Substitutions in a nanobody designed against Tindallia acylphosphatase

The target, acylphosphatase from Tindallia (possibly one domain of it): MPALHMIVRGTVQGVAFRYSTRERALDLNLEGWVRNRKDGSVEIFVQGDKEQVNLMKSWVKTGPSQAVIEDLTVSPQKRDESIHGFIVRATC

The starting nanobody (the binder), numbered sequentially like the target: QVQLVESGGGLVQAGGSLRLSCAASGFTGSINYMAWYRQAPGKEREWVAAIRVDDGYTRYADSVKGRFTISRDNAKNTVYLQMNSLKPEDTAVYYCNVFADVTEYRSRSYWGQGTQVTVSA

This is the structural model for those sequences.
Amino acid sequence: MPALHMIVRGTVQGVAFRYSTRERALDLNLEGWVRNRKDGSVEIFVQGDKEQVNLMKSWVKTGPSQAVIEDLTVSPQKRDESIHGFIVRATC
Amino acid sequence: QVQLVESGGGLVQAGGSLRLSCAASGFTGSINYMAWYRQAPGKEREWVAAIRVDDGYTRYADSVKGRFTISRDNAKNTVYLQMNSLKPEDTAVYYCNVFADVTEYRSRSYWGQGTQVTVSA
Repeated sequence: MPALHMIVRGTVQGVAFRYSTRERALDLNLEGWVRNRKDGSVEIFVQGDKEQVNLMKSWVKTGPSQAVIEDLTVSPQKRDESIHGFIVRATC
Repeated sequence: QVQLVESGGGLVQAGGSLRLSCAASGFTGSINYMAWYRQAPGKEREWVAAIRVDDGYTRYADSVKGRFTISRDNAKNTVYLQMNSLKPEDTAVYYCNVFADVTEYRSRSYWGQGTQVTVSA
């Protein structure tokens, strides 16, 4: 089962990005987390079914309606067996 | 090779109108957004407007809502900014911005060289 780590940059904090990410991930039955970074980016880890992970990646390129995305970096990752559900993590 | 060519800037009196154009070429990946930013002397660059390519959804900064309209030519990768009711505070270099796929794992912004808009009292 694939996993992806994503860093999203632009006007992406304060625009409901984290909330919308969690809602979308739950709709797609994906596990993982999302958090703000102190540098202004949003960091996302997702894992699950290959097709649904790819749909999540595609959604992140547009984000919620108020977001303006300038950069997206995606890194394949190993599945993290300790992660269940999809949560918003603390800003780091 | 990716190219972004802005045009349509100039000098205009307050209350006037200008239309900016940005022609985008040389993209091998999908374009996700087209947008305009501006930078006035001594200020940080600020976002002005954006249009999503796949559904045409538009967004505007509060300072320009109701005065500026972003649009795109569906047949060409050309984005426009119609600027009406211009004010001296709209004076800035306006930059075209395109957010596009580079690889399966990377998407990024590309920037034009900018076009000067000067609004006189």

Every structure and binding effect described here is a computational prediction, not a measurement.

Trial 1. R52I replaced the binder's CDR2 arginine, which rested against the target's helical Thr62. The variant was a far poorer predicted binder and could not be placed reliably on the target. A short, branched hydrocarbon may have lacked the reach or polarity needed there, though the small original contact hardly explained such a loss. The starting design remained the parent sequence.

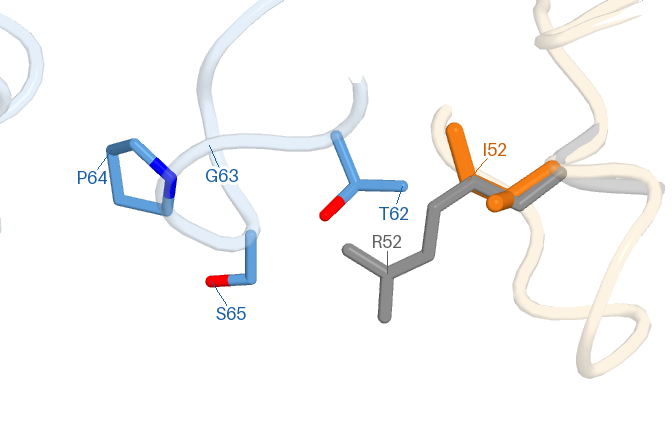
R52I laid onto the earlier design's pose near Thr62, Gly63, Pro64 and Ser65, with the old side chain gray, the new one orange and target residues blue. Each close-up shows one of several predicted models, with close polar atoms joined by dashes; a bond that most other predictions lack is treated as absent in the text.

Trial 2. Y105F removed the hydroxyl from the binder's Tyr105, a CDR3 residue that formed a backbone hydrogen bond with the target's strand residue Val74 and lay against Val74 and Pro76. It scored about level with the parent sequence and was not kept. Phe105 preserved these contacts, suggesting that this nonpolar patch had little use for the hydroxyl.

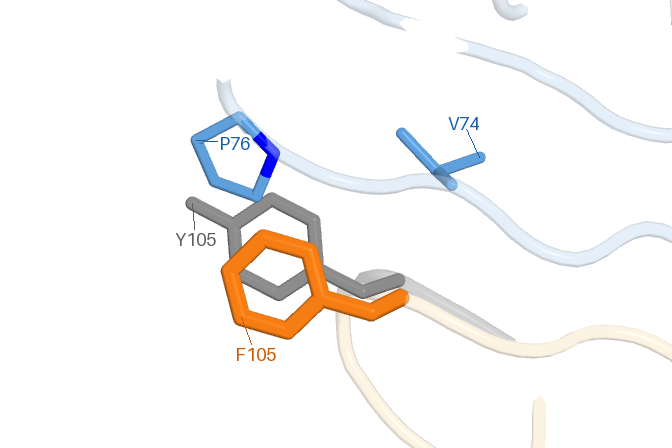
Y105F beside the target's Val74 and Pro76.

Trial 3. D54N+S107R altered the binder's Asp54 in CDR2, which grazed the target's Thr62, and Ser107 in CDR3, whose backbone bonded to that of the target's Leu72. The modelled interface deteriorated sharply, leaving no dependable pose, and the pair was dropped. Arginine may have put unwelcome positive charge near the target's Lys61, but the two substitutions could not be separated.

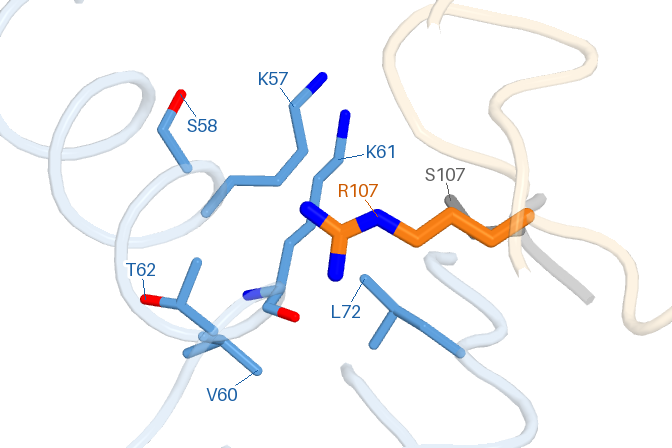
S107R laid onto the earlier design's pose, near the target's Lys57, Lys61 and Leu72.

Trial 4. F99V+Y105R replaced aromatic residues in the binder's CDR3: Phe99, which covered the target's strand from Ile69 to Asp71, and Tyr105, over the target's Val74 and Pro76. This discarded variant was expected to be a much weaker binder, and its position was uncertain. Valine offered less surface and arginine brought charge to a nonpolar patch, so either could have been responsible.

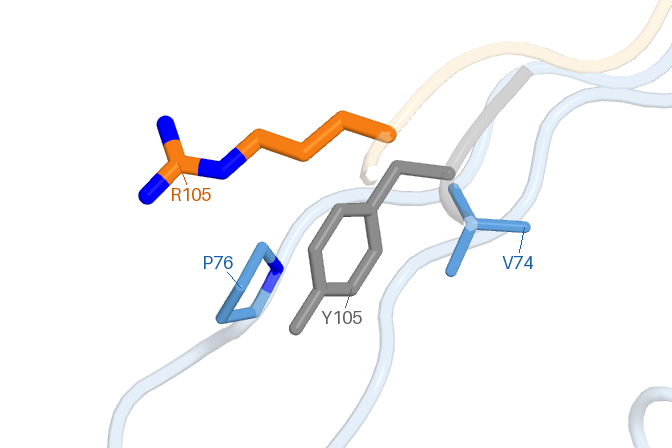
Y105R with the target's Val74 and Pro76.

Trial 5. R108T shortened a CDR3 residue of the binder that only brushed the target's Glu70 and Asp71. The result was a better predicted binder and became the parent sequence. Thr108 hydrogen-bonded to Asp71. Although arginine might seem the natural partner for acidic residues, a short side chain holding a hydroxyl close to the strand apparently served better than a long, flexible one.

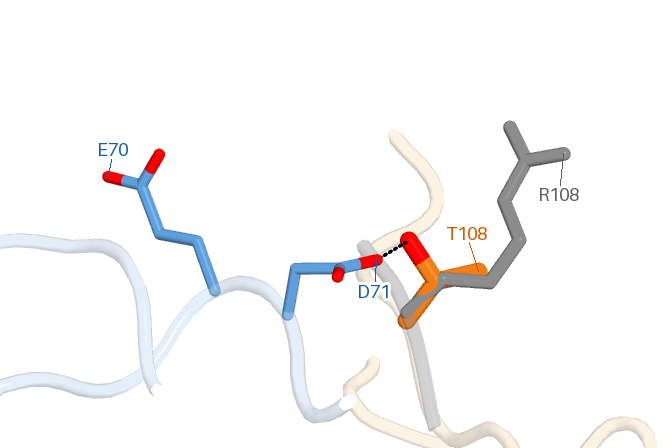
R108T next to the target's Glu70 and Asp71.

Trial 6. R52Q+S107V+T108L changed the binder's Arg52, against the target's Thr62; Ser107, backbone-paired with the target's Leu72; and Thr108, bonded to the target's Asp71. The variant scored far below the parent sequence, gave no trustworthy pose and was set aside. Leucine could not supply threonine's hydroxyl, and losing Arg52 had already been costly in trial 1, so valine was not necessarily at fault.

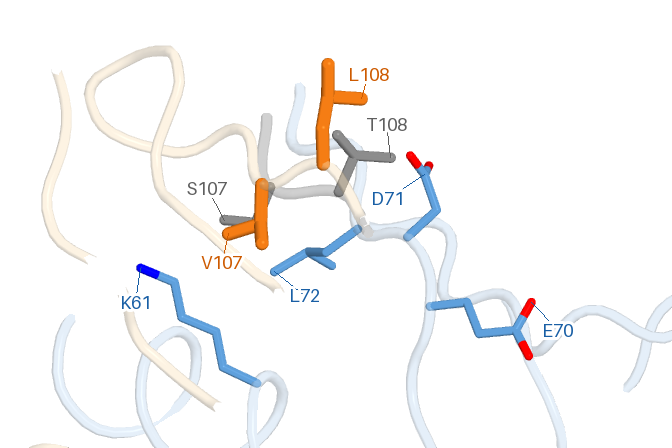
S107V and T108L laid onto the earlier design's pose, with the target's Lys61, Glu70, Asp71 and Leu72.

Trial 7. N32L+T103N replaced the binder's Asn32 in CDR1, which just reached the target's helical Lys61, and Thr103 in CDR3, which had no lasting target contact. The modelled interface improved, and both were carried forward. Leu32 lay against Lys61, while Asn103 still made no regular contact. Elsewhere, the binder's Arg59 and Phe99 lost packing against the target's Ser65 and Lys61, respectively. Leucine plausibly suited the hydrocarbon stem of the lysine, although it was not tested alone.

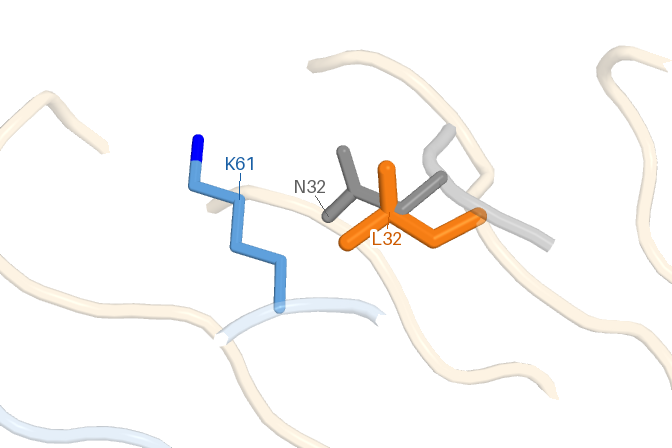
N32L beside the target's Lys61.

Trial 8. D101Q+S107L+T108R altered the binder's CDR3 at Asp101, salt-bridged to the target's Lys61; Ser107, backbone-bonded to the target's Leu72; and Thr108, hydrogen-bonded to the target's Asp71. A far poorer predicted binder resulted, with no settled placement, and it was abandoned. Neutral glutamine could not form the salt bridge and Arg108 undid trial 5, which may have masked any effect of leucine.

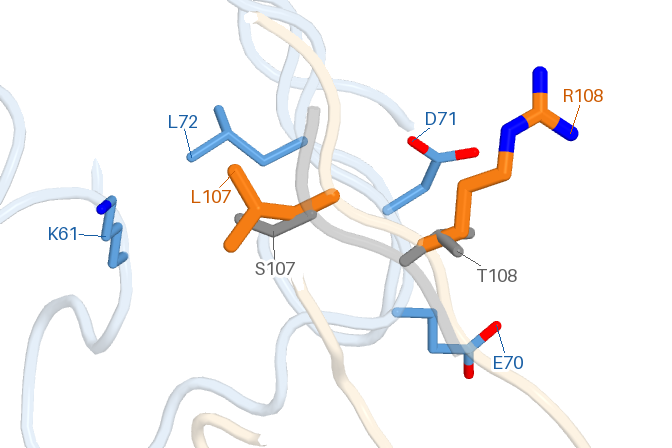
S107L and T108R among the target's Lys61, Glu70, Asp71 and Leu72.

Trial 9. T108R+S109Q changed the binder's Thr108, the partner of the target's Asp71, and neighbouring Ser109, which touched the target's Glu70 and bonded to its backbone through both main chain and hydroxyl. The variant scored well below the parent sequence and was not retained. Arg108 again merely skimmed Glu70 and Asp71, while Gln109 touched Glu70 without hydrogen bonding. The longer side chains probably loosened this end of the strand pairing.

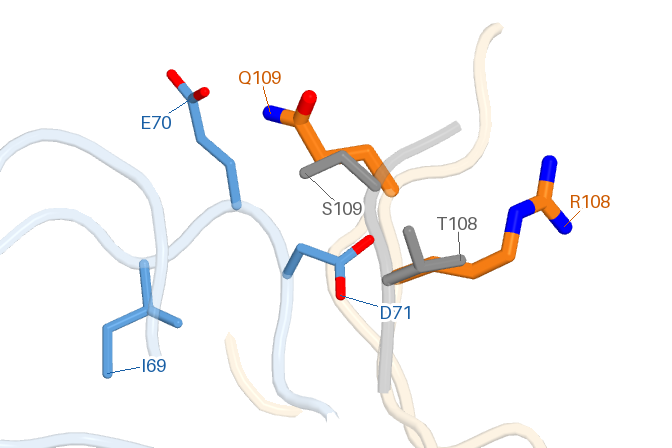
S109Q and T108R along the target's Ile69, Glu70 and Asp71.

Trial 10. F99W+Y105W enlarged the binder's rings over the target's Ile69 to Asp71 and over its Val74 and Pro76. The variant was expected to bind much more weakly and was discarded. Trp99 added a hydrogen bond to the target's Lys61 backbone and contact with Leu72, Trp105 kept the tyrosine's contacts, and the binder's Arg106 left the target's Thr73. These contacts did not explain the large loss, though the bulkier rings may have strained the fit.

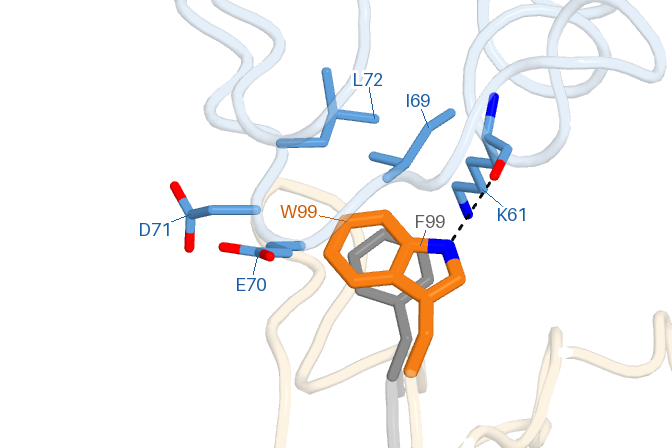
F99W with the target's Lys61 and Ile69 to Leu72.

Trial 11. Y105R+R106T replaced the binder's Tyr105, against the target's Val74 and Pro76, and its CDR3 neighbour Arg106, which salt-bridged to the target's Asp71 and lay across Thr73. The modelled interface deteriorated greatly, so the parent sequence stood. Arg105 held the backbone bond and Pro76 contact but no longer packed against Val74, and Thr106 only grazed the target's Leu72. Losing nonpolar cover and a charge pair together was the likely cause.

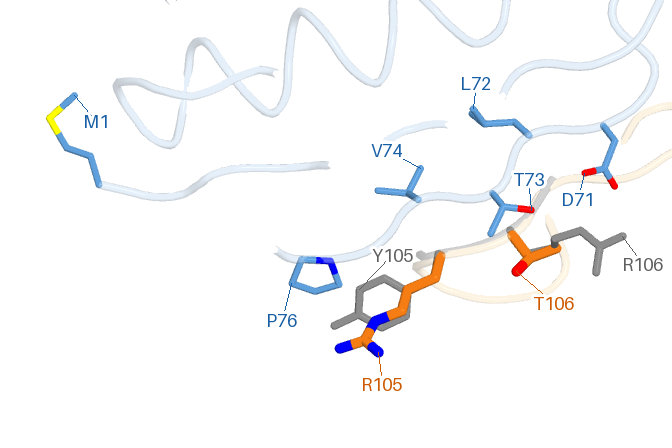
Y105R and R106T near the target's Asp71, Leu72, Thr73, Val74 and Pro76.

Trial 12. Y33I+F99R+E104D changed the binder's Tyr33 in CDR1, by then touching the target's Thr62 and bonded to its backbone; Phe99, over the target's Ile69 to Asp71; and Glu104 in CDR3, whose backbone bonded to the target's helical Lys57. The variant scored far below the parent sequence, had no reliable binding position and was dropped. Isoleucine lacked a hydrogen-bonding side chain, and arginine may have fitted poorly between the target's strand and Lys61, but neither effect was isolated.

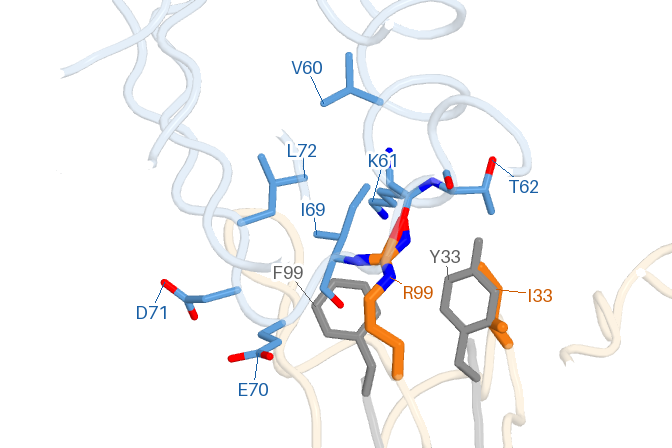
F99R and Y33I with the target's Lys61, Thr62 and Ile69 to Leu72.

Trial 13. Y33Q+F99Y+S107M altered the binder's Tyr33, bonded to the target's Thr62 backbone; Phe99, along the target's Ile69 to Asp71; and Ser107, backbone-paired with the target's Leu72. Expected to be a stronger binder, this variant became the parent sequence. Gln33 bonded to the Ile69 backbone, Tyr99 kept its strand contacts and bonded to the target's Lys61 backbone, and Met107 kept the pairing while nestling against Lys61 and Leu72. The binder's Ala50 also met the target's Val68, and its Tyr57 bonded to the target's Gln66, while its Arg59 lost a bond to the Ser65 backbone and its Arg106 left Thr73. Flexible methionine perhaps filled space between the target's helix and strand, but the credit belonged to the combination.

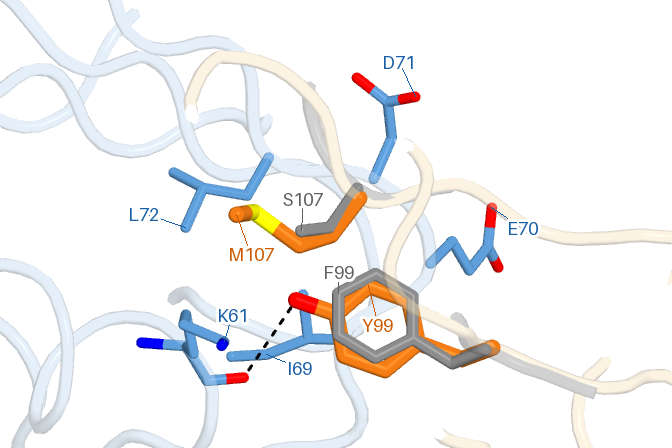
F99Y and S107M beside the target's Lys61 and Ile69 to Leu72.

Trial 14. Y99G+Y105D+R106K replaced the binder's Tyr99, spanning the target's Lys61 and Ile69 to Asp71; Tyr105, over the target's Val74 and Pro76; and Arg106, salt-bridged to the target's Asp71. This was a much poorer predicted binder and was not adopted. Gly99 made no stable contact. Asp105 gave up Pro76 but gained a salt bridge to the target's Lys57, and Lys106 kept the Asp71 bridge and bonded to Thr73. Among other shifts, the binder's Met107 moved from Lys61 to Ile69. The new polar contacts apparently could not make up for the missing rings.

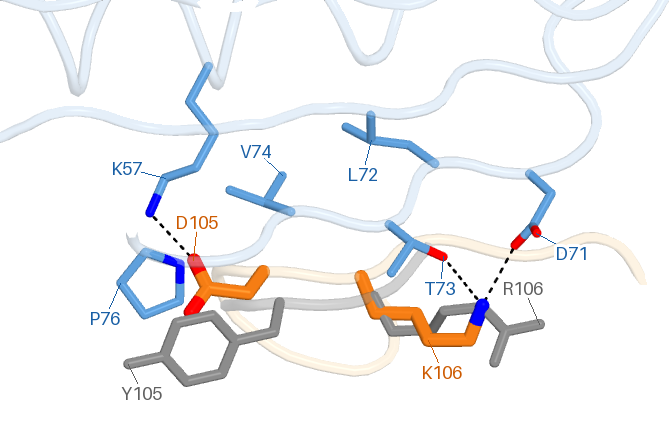
Y105D and R106K with the target's Lys57, Asp71, Thr73, Val74 and Pro76.

Trial 15. Y57F+S109N changed the binder's Tyr57 in CDR2, which touched Ser65 and bonded to Gln66 in a target loop, and Ser109, bonded to the target's Glu70 backbone. The modelled interface deteriorated, and the pair was left behind. Phe57 stayed against Ser65 without the Gln66 bond, while Asn109 kept the main-chain pairing but lost the side-chain bond. Either missing hydroxyl could have accounted for the decline.

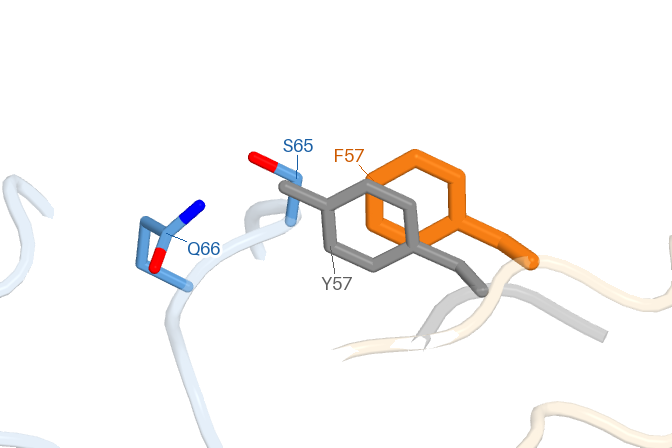
Y57F beside the target's Ser65 and Gln66.

Trial 16. Y57H put histidine in place of the same binder tyrosine, which engaged the target's Ser65 and Gln66. Predicted binding was essentially unchanged, and tyrosine was retained. His57 still touched Ser65 and bonded to its backbone instead of to Gln66, while the binder's Arg52 gained a bond to the target's Gly63 backbone. One polar ring seemed able to stand in for another.

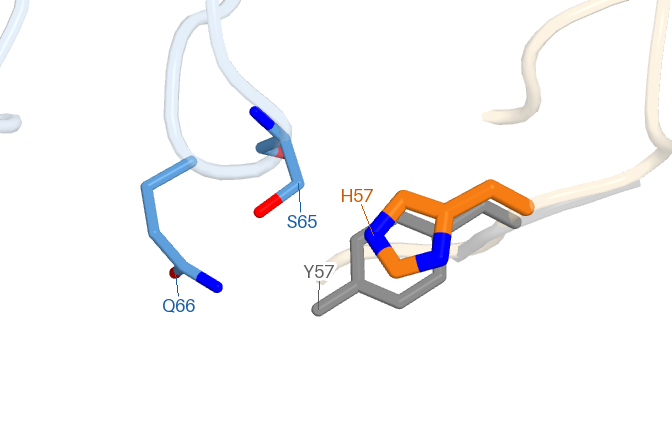
Y57H with the target's Ser65 and Gln66.

Trial 17. E104D shortened the binder's Glu104, whose backbone bonded to the target's Lys57. The variant scored about the same as the parent sequence, which stayed in place. Asp104 kept the bond, as might be expected of a main-chain contact. This suggested that the loss in trial 12 had come mainly from its other substitutions.

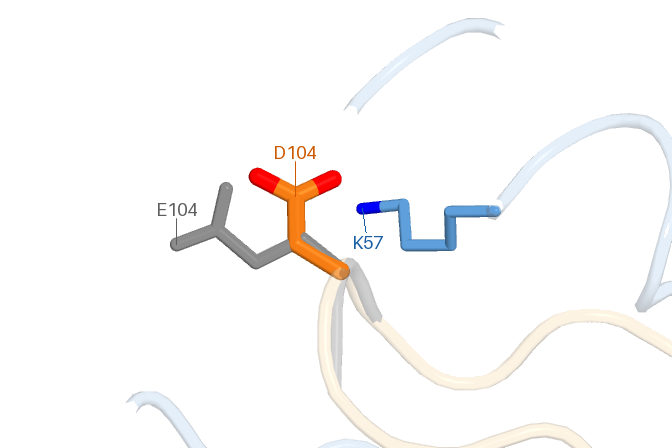
E104D next to the target's Lys57.

Trial 18. Q33S+R106E replaced the binder's Gln33, bonded to the target's Ile69 backbone, and Arg106, salt-bridged to the target's Asp71. The variant was expected to be a weaker binder and was not kept. Ser33 had no persistent contact, and Glu106 only brushed the target's Leu72. Serine was probably too short and glutamate probably repelled by Asp71, though their shares were unknown.

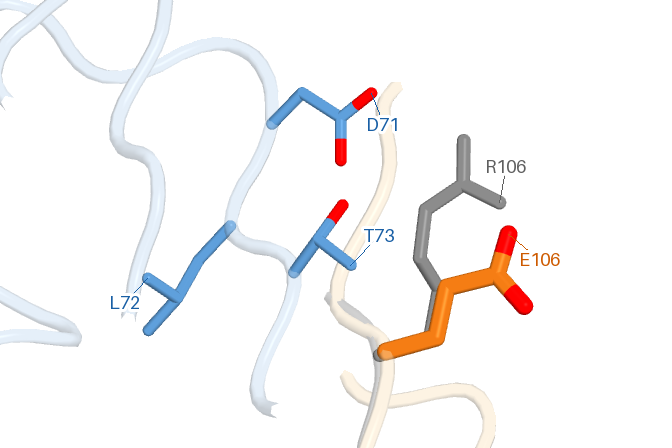
R106E near the target's Asp71, Leu72 and Thr73.

The best design was that of trial 13, carrying N32L+Y33Q+F99Y+T103N+S107M+R108T. It was a far better predicted binder than the starting nanobody, and its interface was modelled with confidence.

Its sequence: QVQLVESGGGLVQAGGSLRLSCAASGFTGSILQMAWYRQAPGKEREWVAAIRVDDGYTRYADSVKGRFTISRDNAKNTVYLQMNSLKPEDTAVYYCNVYADVNEYRMTSYWGQGTQVTVSA

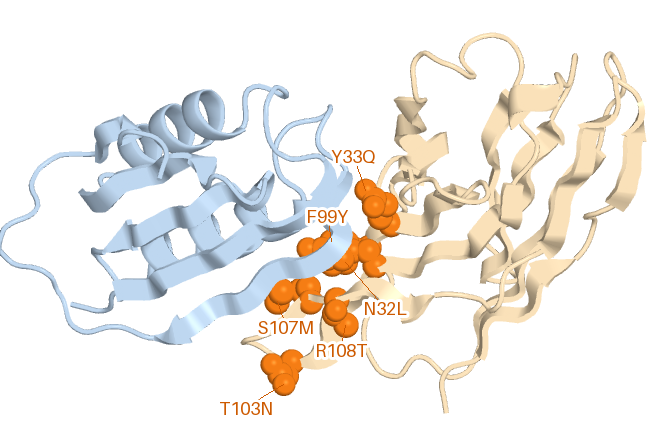
The whole final complex, with the target pale blue, the binder pale orange and side chains differing from the start shown as orange spheres.

The predictions favored a CDR3 running along the target's strand, with binder positions 105, 107 and 109 pairing by backbone with Val74, Leu72 and Glu70. On the binder, they favored tyrosine or phenylalanine at 99 and 105, a positive charge at 106 for the target's Asp71, and small hydroxyl-bearing residues at 108 and 109. Around the target's Lys61, the best design placed Leu32 and Met107 for nonpolar contact, Asp101 for the charge and Tyr99 for the backbone. Its Gln33 reached the target's Ile69 backbone, and a polar ring at binder position 57 suited the loop at Ser65 and Gln66. The framework's Tyr37 and Trp47, meeting the target's Glu70 and Val68, were never varied.

The predictions argued against replacing the binder's Arg52, putting small, charged or oversized residues in place of the rings at 99 and 105, removing the charges at 101 and 106, or lengthening 108 and 109. Most of this evidence came from combined substitutions, and only R108T showed a predicted gain on its own.